# Fitting a minibinder to a CDI immunity protein

The chemical problem at this site was to satisfy a strand edge, which offers backbone hydrogen bonds, while covering neighbouring helices where aromatic side chains lie among charged ones. The target was a CDI immunity protein domain-containing protein from Coprobacillaceae, and the 63-residue binder met it with a strand and two helices. All structures and binding outcomes here were predicted by evaluating modelled interfaces, not measured.

Target sequence: MNNQLLVTIEKKDFKYFISRLYDEYFEDYVYEVLGDEDNEKSVVVLFEGMNYCIDLCKKYGFHLPFNSIKEYFITDFEDGEIIYNKLYKRYLEEDKIYNYENKDFRERFTNDEL

Starting binder: QEEGEEVTYTIDVGRGKDFLMDFYKRFLETLEDEDPEAERRLLAFLKEVVAAIKEAEEEEEQQ

The two are predicted to dock like this:
Amino acid sequence: MNNQLLVTIEKKDFKYFISRLYDEYFEDYVYEVLGDEDNEKSVVVLFEGMNYCIDLCKKYGFHLPFNSIKEYFITDFEDGEIIYNKLYKRYLEEDKIYNYENKDFRERFTNDEL
Amino acid sequence: QEEGEEVTYTIDVGRGKDFLMDFYKRFLETLEDEDPEAERRLLAFLKEVVAAIKEAEEEEEQQ
Repeated sequence: MNNQLLVTIEKKDFKYFISRLYDEYFEDYVYEVLGDEDNEKSVVVLFEGMNYCIDLCKKYGFHLPFNSIKEYFITDFEDGEIIYNKLYKRYLEEDKIYNYENKDFRERFTNDEL
Repeated sequence: QEEGEEVTYTIDVGRGKDFLMDFYKRFLETLEDEDPEAERRLLAFLKEVVAAIKEAEEEEEQQ
């Protein structure tokens, strides 16, 4: 499905948007998930936010020192591959449960939370 | 005074819907004070993105 929005904006403002995405998912939410002893935080939301940021950077030429979520963890964390593998297992389990119980993942995070 | 370069970007509001809505909510809860003009312009941009997401949802529900 082609749900594309065309937006004309100053490059500095789009870069600021990317910077705020990066800060939110790579510097804030990732640590909320890592410190989440009861698995109450969504790894699906974390990975989707990280991937969206990575994909935008690749598409529009903004530099990142990694090309994937896995590379981010390997680069920035001492035991990054172990950390990534544990999160990826949680991601797969969460995604399976959501797909079996709901057809639309977006309903879990609802449009009305705004 | 140098004007910023304007560029046309393509935002995928279908695949990114859930994360963009989540990000918008988080942004509203955590406004930065360091550069209030940049925050205001980002808010306006995000409102356009969110409006497009909501319009796409309404079209899907009516079909």

Each step applied mutations to the working design, the best binder so far, and was compared with it.

## The paired strands and the first helix

Step 1 made T10I/K54R. Binder Thr10 lay against target Gln4 and Leu6, with a backbone hydrogen bond to Tyr60; Lys54 had no regular partner. The modelled interface was essentially unchanged. Ile10 lost the Leu6 contact but kept the rest, suggesting that the threonine hydroxyl was dispensable.

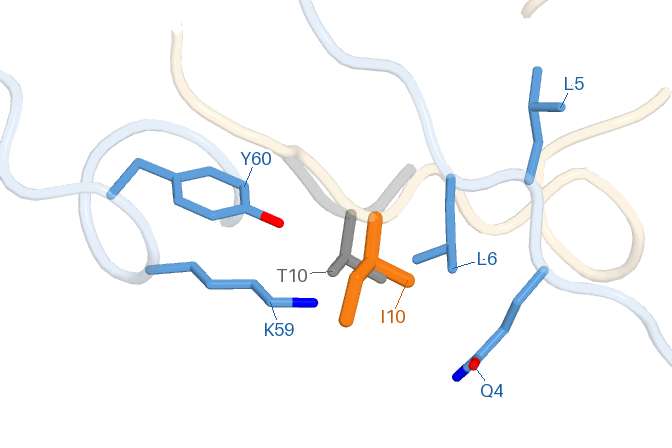
T10I beside target Gln4, Leu6 and Tyr60, with the old side chain gray, the new one orange and target residues blue. In every panel, a dashed line is a polar contact in that particular model; the discussion ignores those that don't recur across predictions.

In step 2, R26M/F27R replaced an arginine that touched target Tyr29 and formed a salt bridge with Glu24, and a phenylalanine resting on target Arg20. Binding was about as likely, by the model. Met26 lay against target Glu24 and Tyr25, while Arg27 still met Arg20 despite their like charges, perhaps because guanidinium groups can stack.

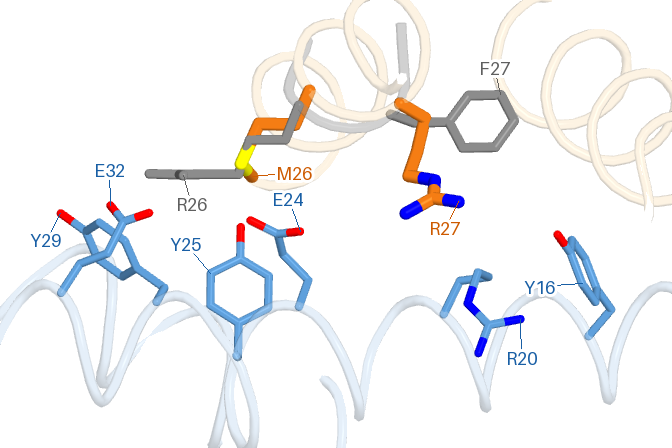
R26M/F27R near target Arg20, Glu24, Tyr25 and Tyr29.

Step 3 was E6P/M21E/V50L. Of these binder residues only Glu6 touched the target, along Thr8, Ile9 and Glu10. The modelled interface held level. Pro6 merely grazed those residues and binder Glu5 lost its backbone bond to target Lys11, but new contacts farther along the strand may have compensated.

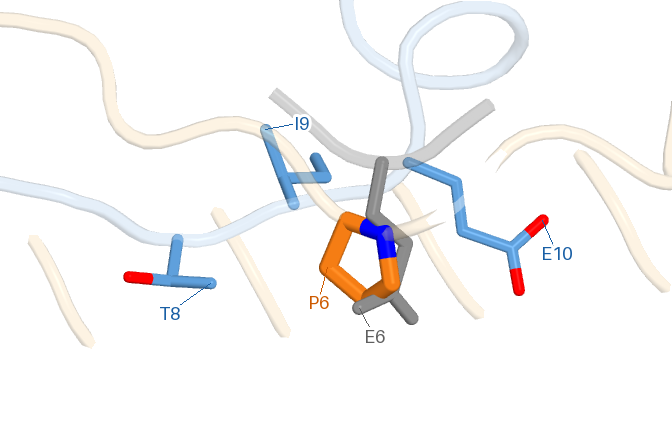
E6P opposite target Thr8, Ile9 and Glu10.

Y9F/R41H/A52G followed in step 4. Binder Tyr9 paired with the backbone of target Val7 and covered Ile9, Phe14 and Tyr60; Arg41 formed a salt bridge with target Asp13, and Ala52 touched target Leu5. The model saw little difference. Phe9 kept the packing, His41 hydrogen-bonded to Asp13 and Gly52 lost contact, so neither the hydroxyl nor the salt bridge appeared essential.

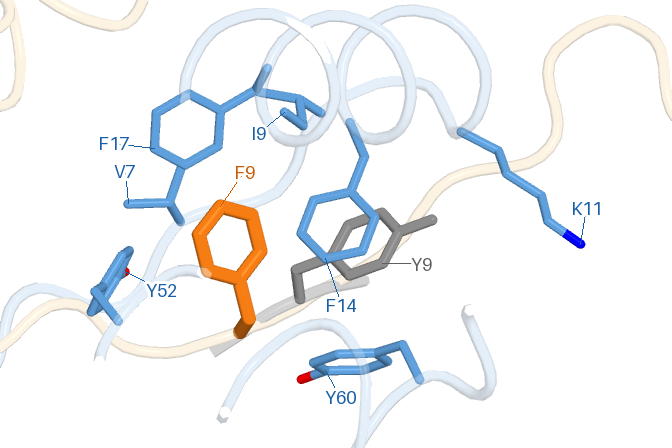
Y9F among target Val7, Ile9, Phe14 and Tyr60.

## The second helix and the adjoining strand

Step 5 combined F19Y/R41E/F45L. Binder Phe19 sat against target Tyr25, Glu48, Gly49 and Tyr52, Arg41 paired with target Asp13, and Phe45 covered target Val7, Ile9, Phe14 and Phe17. The modelled interface deteriorated sharply and the binder shifted. Tyr19 lost its packing against Tyr25, Leu45 reached only Ile9 and Phe17, and Glu41 paired with target Lys12 but faced the negative Asp13. Thinner packing and repulsion could both have contributed.

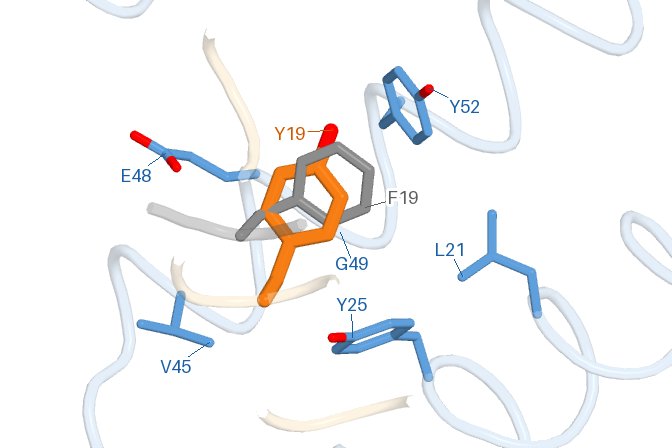
F19Y near target Tyr25, Glu48, Gly49 and Tyr52.

Step 6, E5S/R41K, changed binder Glu5, whose backbone bonded to target Lys11, and the arginine facing target Asp13. The predicted chance of binding hardly moved. Both interactions survived, as expected when one uses only main-chain atoms and the other keeps its positive charge.

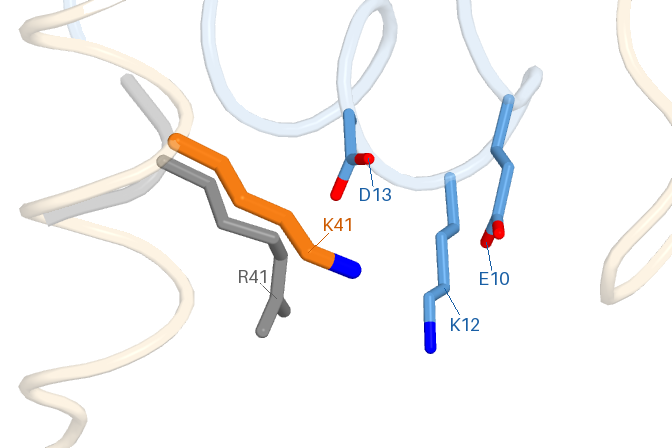
R41K beside target Lys12 and Asp13.

In step 7, E3A/E6K/L42N altered binder Glu3, which grazed target Glu10; Glu6, which ran along the target strand; and Leu42, nestled against target Tyr16, Phe17 and Arg20. This variant was far less likely to bind, by the model. Ala3 lost contact and Lys6 kept its neighbours, while Asn42 bonded to the backbone of target Asp13 and let go of Arg20. A polar amide among aromatic rings was the likeliest cost, though it was not tested alone.

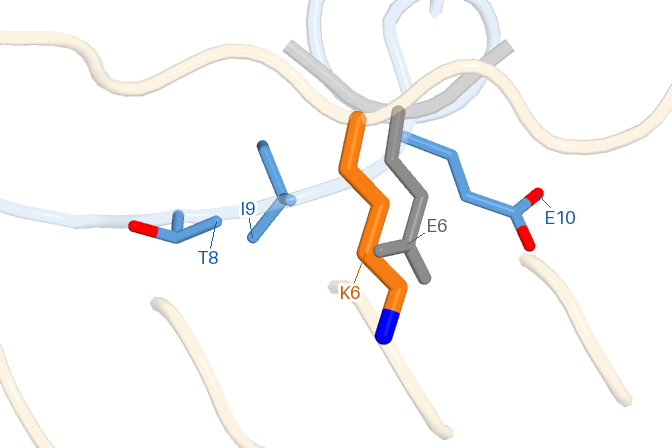
E6K alongside target Thr8, Ile9 and Glu10.

Step 8 applied T8L/Y9K/D12Y. Binder Thr8 touched target Leu6 and hydrogen-bonded to target Thr8, Tyr9 covered target Ile9, Phe14 and Tyr60, and the Asp12 backbone bonded to target Tyr52. The modelled interface was no better or worse. Leu8 took over Phe14 and Tyr60, Lys9 made little contact and Tyr12 met target Asn3. The strand seemed to have slipped in register, keeping the aromatic patch covered.

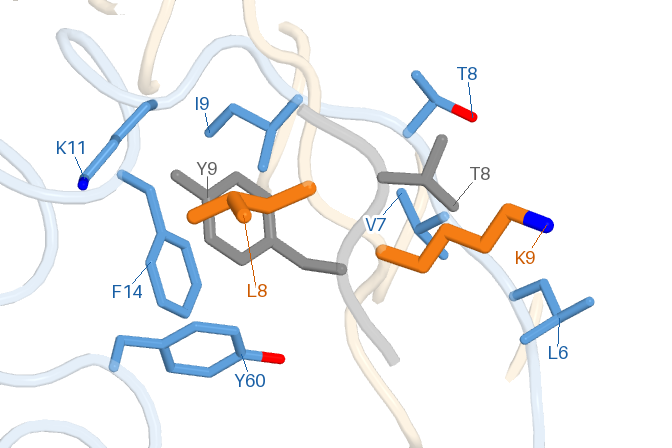
Y9K/T8L near target Val7, Ile9, Phe14 and Tyr60.

D18Q/L42F, step 9, changed binder Asp18, which had no consistent contact, and the leucine against target Tyr16, Phe17 and Arg20. The modelled interface deteriorated. Gln18 gained a hydrogen bond to target Tyr98 and Phe42 kept the leucine's partners, but binder Glu39 lost Tyr16 and Arg20. The larger ring may have crowded this corner.

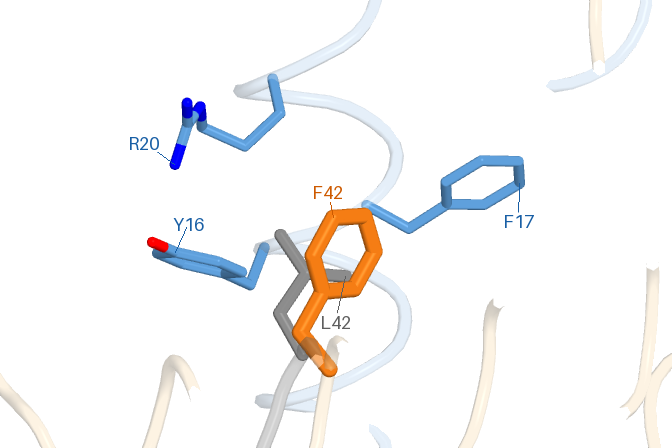
L42F against target Tyr16, Phe17 and Arg20.

## Around target Tyr52, Leu5 and Arg20

Step 10 introduced T8D/G16I/E32M. Binder Thr8 met target Leu6 and Thr8, Gly16 grazed target Tyr52, and Glu32 leaned on target Arg20. By the model, binding was about equally likely. The binder shifted, with Asp8 by target Lys11, Ile16 on Tyr52 and Met32 against target Arg20 and Asp23. New backbone bonds apparently made up for the original strand pairing.

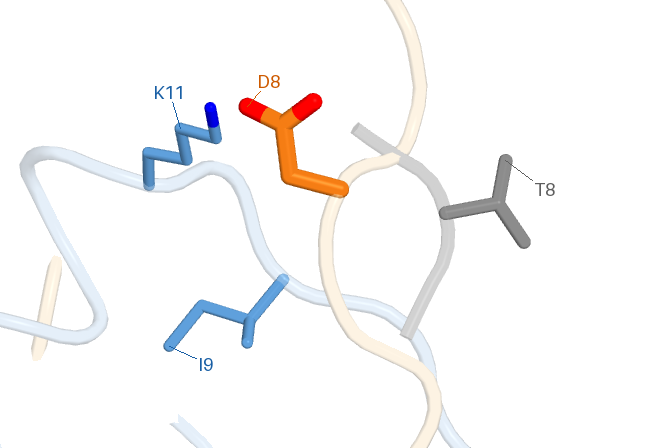
T8D near target Ile9 and Lys11, with the old binder laid onto the new pose.

In step 11, F19K/V49R replaced the binder ring beside target Tyr25 and Tyr52 and the valine on target Leu5. Binding became much less likely, by the model, which could not place the binder reliably. No new contacts could be read, but burying charges at these hydrophobic positions was a plausible cause.

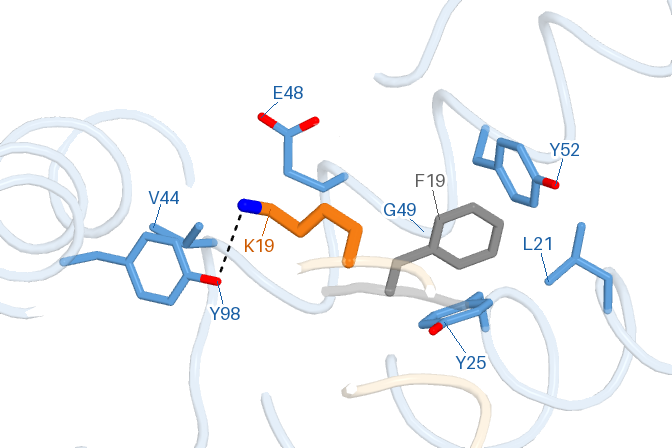
F19K near target Tyr25, Glu48, Gly49 and Tyr52.

Step 12 was F23A/E39K. Binder Phe23 spanned target Phe17, Arg20, Leu21, Glu24 and Tyr25, while Glu39 hydrogen-bonded to target Tyr16 and paired with Arg20. The variant was less likely to bind, by the model. Ala23 only brushed Leu21 and Tyr25, and Lys39 only Tyr16. Removing the ring probably left a hollow, and a positive charge near Arg20 may have added to the cost.

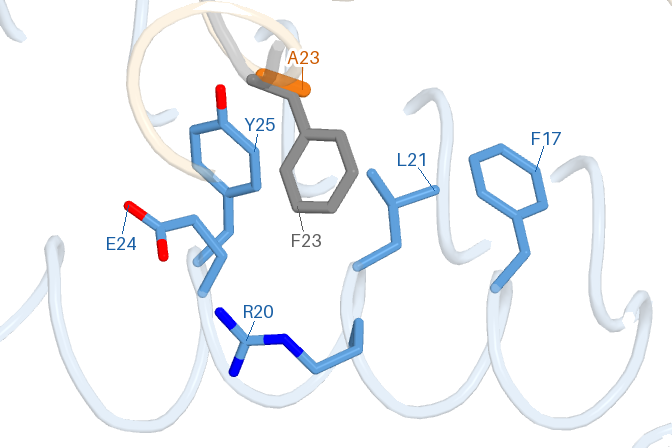
F23A amid target Phe17, Arg20, Leu21, Glu24 and Tyr25.

G16I/V49W, step 13, enlarged the binder glycine near target Tyr52 and the valine on target Leu5. The modelled interface deteriorated. Ile16 touched Tyr52, Trp49 moved to target Val7 and Phe17, and binder Phe19 lost Tyr52 and its backbone bond to target Tyr25. Since G16I had been tolerated in step 10, the tryptophan's bulk was the stronger suspect.

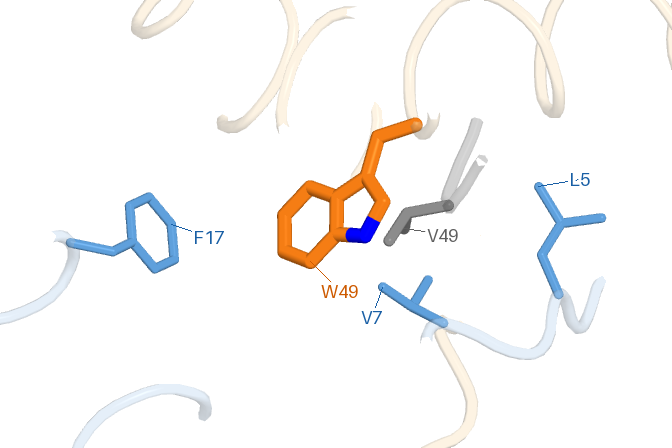
V49W near target Leu5, Val7 and Phe17.

Step 14 made D12T/M21K/E39Y. The binder's Asp12 backbone bonded to target Tyr52, Met21 had no regular partner, and Glu39 held target Tyr16 and Arg20. The model judged binding less likely. Thr12 kept its bond, Lys21 and Tyr39 made no steady contact, and binder Leu42 slid off target Phe17 and Arg20. That disturbed packing may have been the main cost.

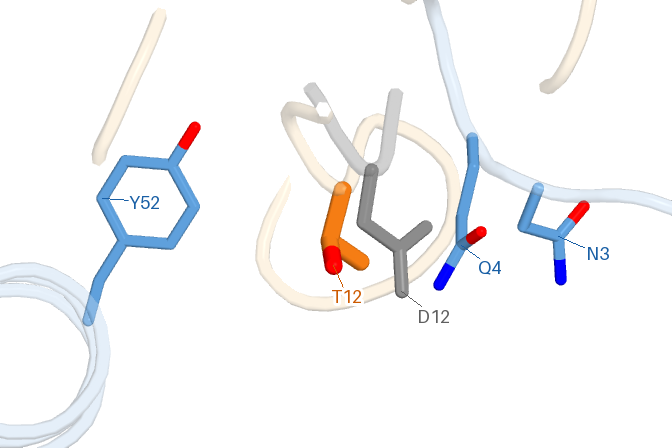
D12T near target Asn3, Gln4 and Tyr52.

## The first helix and the edges of the site

Step 15 brought G4H/D22H. Binder Gly4 grazed target Glu10, and Asp22 touched target Val45 and hydrogen-bonded to Tyr25. The modelled interface improved, and this variant became the working design. His4 lay against target Lys12, while His22 kept the aspartate's contacts and added packing against target Tyr25 and Tyr29. A neutral ring that can hydrogen-bond plausibly suited this acidic, tyrosine-rich surface, though either mutation could have supplied the gain.

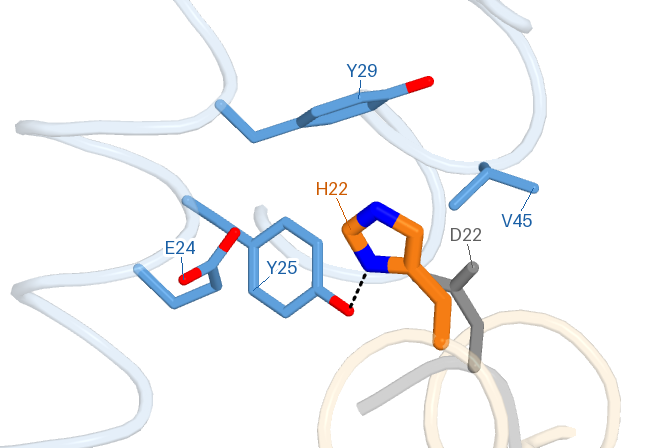
D22H among target Glu24, Tyr25, Tyr29 and Val45.

In step 16, F27E/E59A changed the binder ring on target Arg20 and a glutamate that scarcely reached target Asn2. The result was far less likely to bind, by the model, and no dependable pose emerged. Glutamate might have been expected to pair with Arg20, but perhaps lacked the broad, flat surface that phenylalanine and arginine both offered.

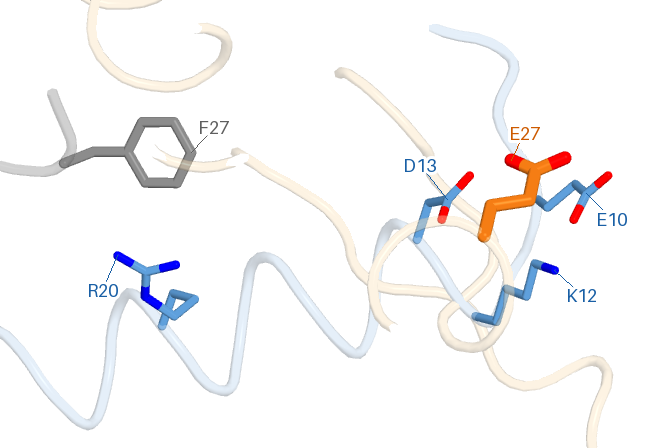
F27E near target Arg20, with the variant laid onto the earlier design's pose.

Step 17 combined Y9I/G16H/F19P. Binder Tyr9 covered target Ile9, Phe14 and Tyr60, Gly16 had no steady contact, and Phe19 lay against target Tyr25, Glu48, Gly49 and Tyr52. This variant was more likely to bind, by the model, and became the working design. Ile9 of the binder kept Phe14 and Tyr60. Pro19 kept Glu48, Gly49 and the backbone bond to Tyr25, while binder His16 and Leu20 took over Tyr52. Isoleucine suits strands and proline suits the start of a helix, so backbone preferences may have helped, but no mutation was isolated.

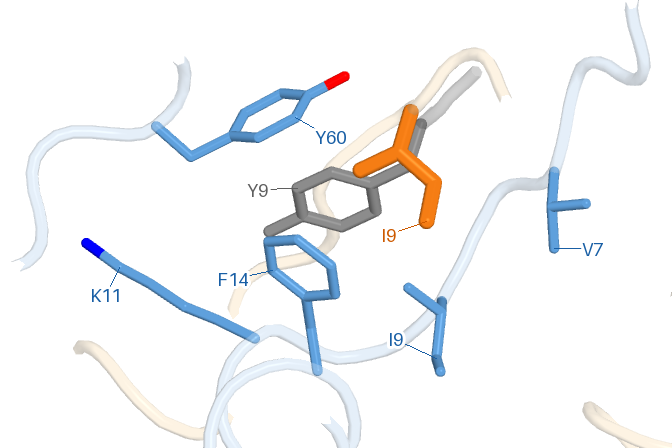
Y9I near target Val7, Ile9, Phe14 and Tyr60.

T8E/E39A/E57L made up step 18. Binder Thr8 met target Leu6 and Thr8, Glu39 bonded to target Tyr16 and Arg20, and Glu57 had no regular partner. The modelled interface stayed much the same. Glu8 kept Leu6, Ala39 barely reached Tyr16, and Leu57 found target Phe105. Binder Asp33 picked up a hydrogen bond to Tyr16, suggesting that Glu39's role was replaceable.

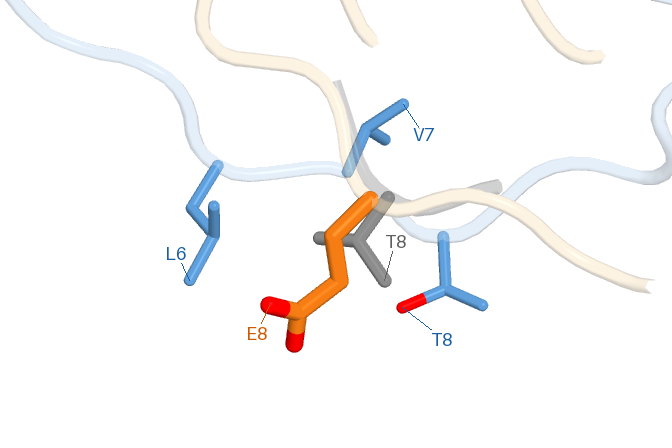
T8E opposite target Leu6, Val7 and Thr8.

Step 19 applied D18A/F27E/P36S. Binder Asp18 sat near the like-charged target Glu48, Phe27 rested on target Arg20, and Pro36 made no consistent contact. The model rated binding far less likely and gave no trustworthy placement. F27E was the mutation shared with step 16, making it the probable cause, although it never appeared alone.

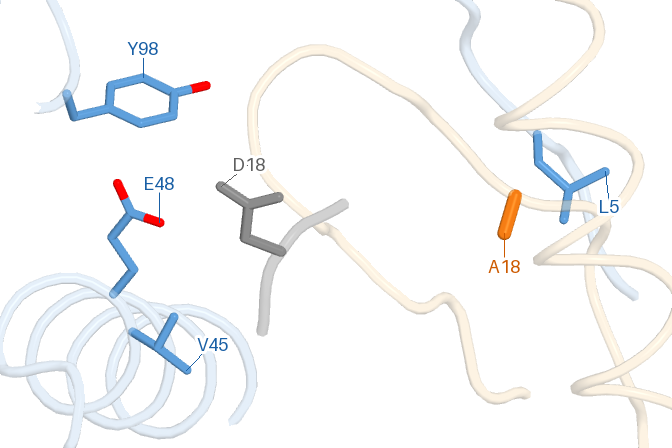
D18A near target Glu48 and Tyr98, with the variant laid onto the earlier design's pose.

## The interface as a whole

The best design came from step 17 and carried G4H/Y9I/G16H/F19P/D22H. Its interface was predicted with confidence, and it was far more likely to bind than the starting binder, by the model.

Final binder: QEEHEEVTITIDVGRHKDPLMHFYKRFLETLEDEDPEAERRLLAFLKEVVAAIKEAEEEEEQQ

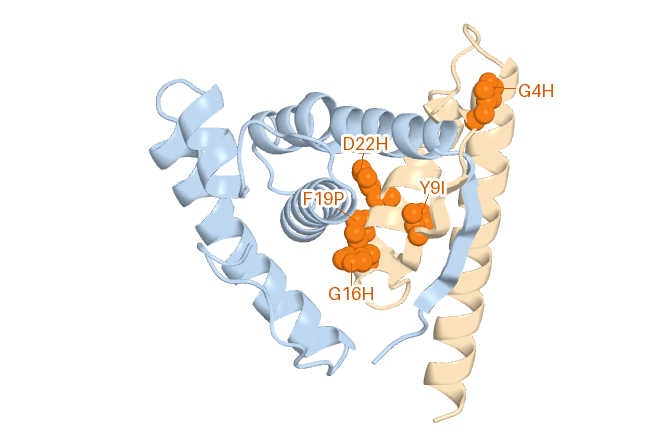
The whole final complex, with the target pale blue, the binder pale orange and side chains that differ from the start as orange spheres.

The predictions favored a binder strand paired with the target's edge from Asn3 to Lys11. Its side chains could vary widely, as long as a hydrophobic one covered target Phe14 and Tyr60. The first binder helix did best with a nonpolar residue at 19, proline in the best design, histidine at 16 and 22 by the target's tyrosines, and phenylalanines at 23 and 27 around target Leu21 and Arg20. On the second helix, the model favored Leu42 and Phe45 over target Phe17, a small hydrophobic residue at 49 on target Leu5, and a positive or hydrogen-bonding group at 41 facing target Asp13.

The changes to avoid, all inferred from combined mutations, were glutamate at binder positions 27 or 41, lysine or tyrosine at 19 or 39, a polar or bulkier residue at 42 or 49, and smaller side chains at 23 or 45.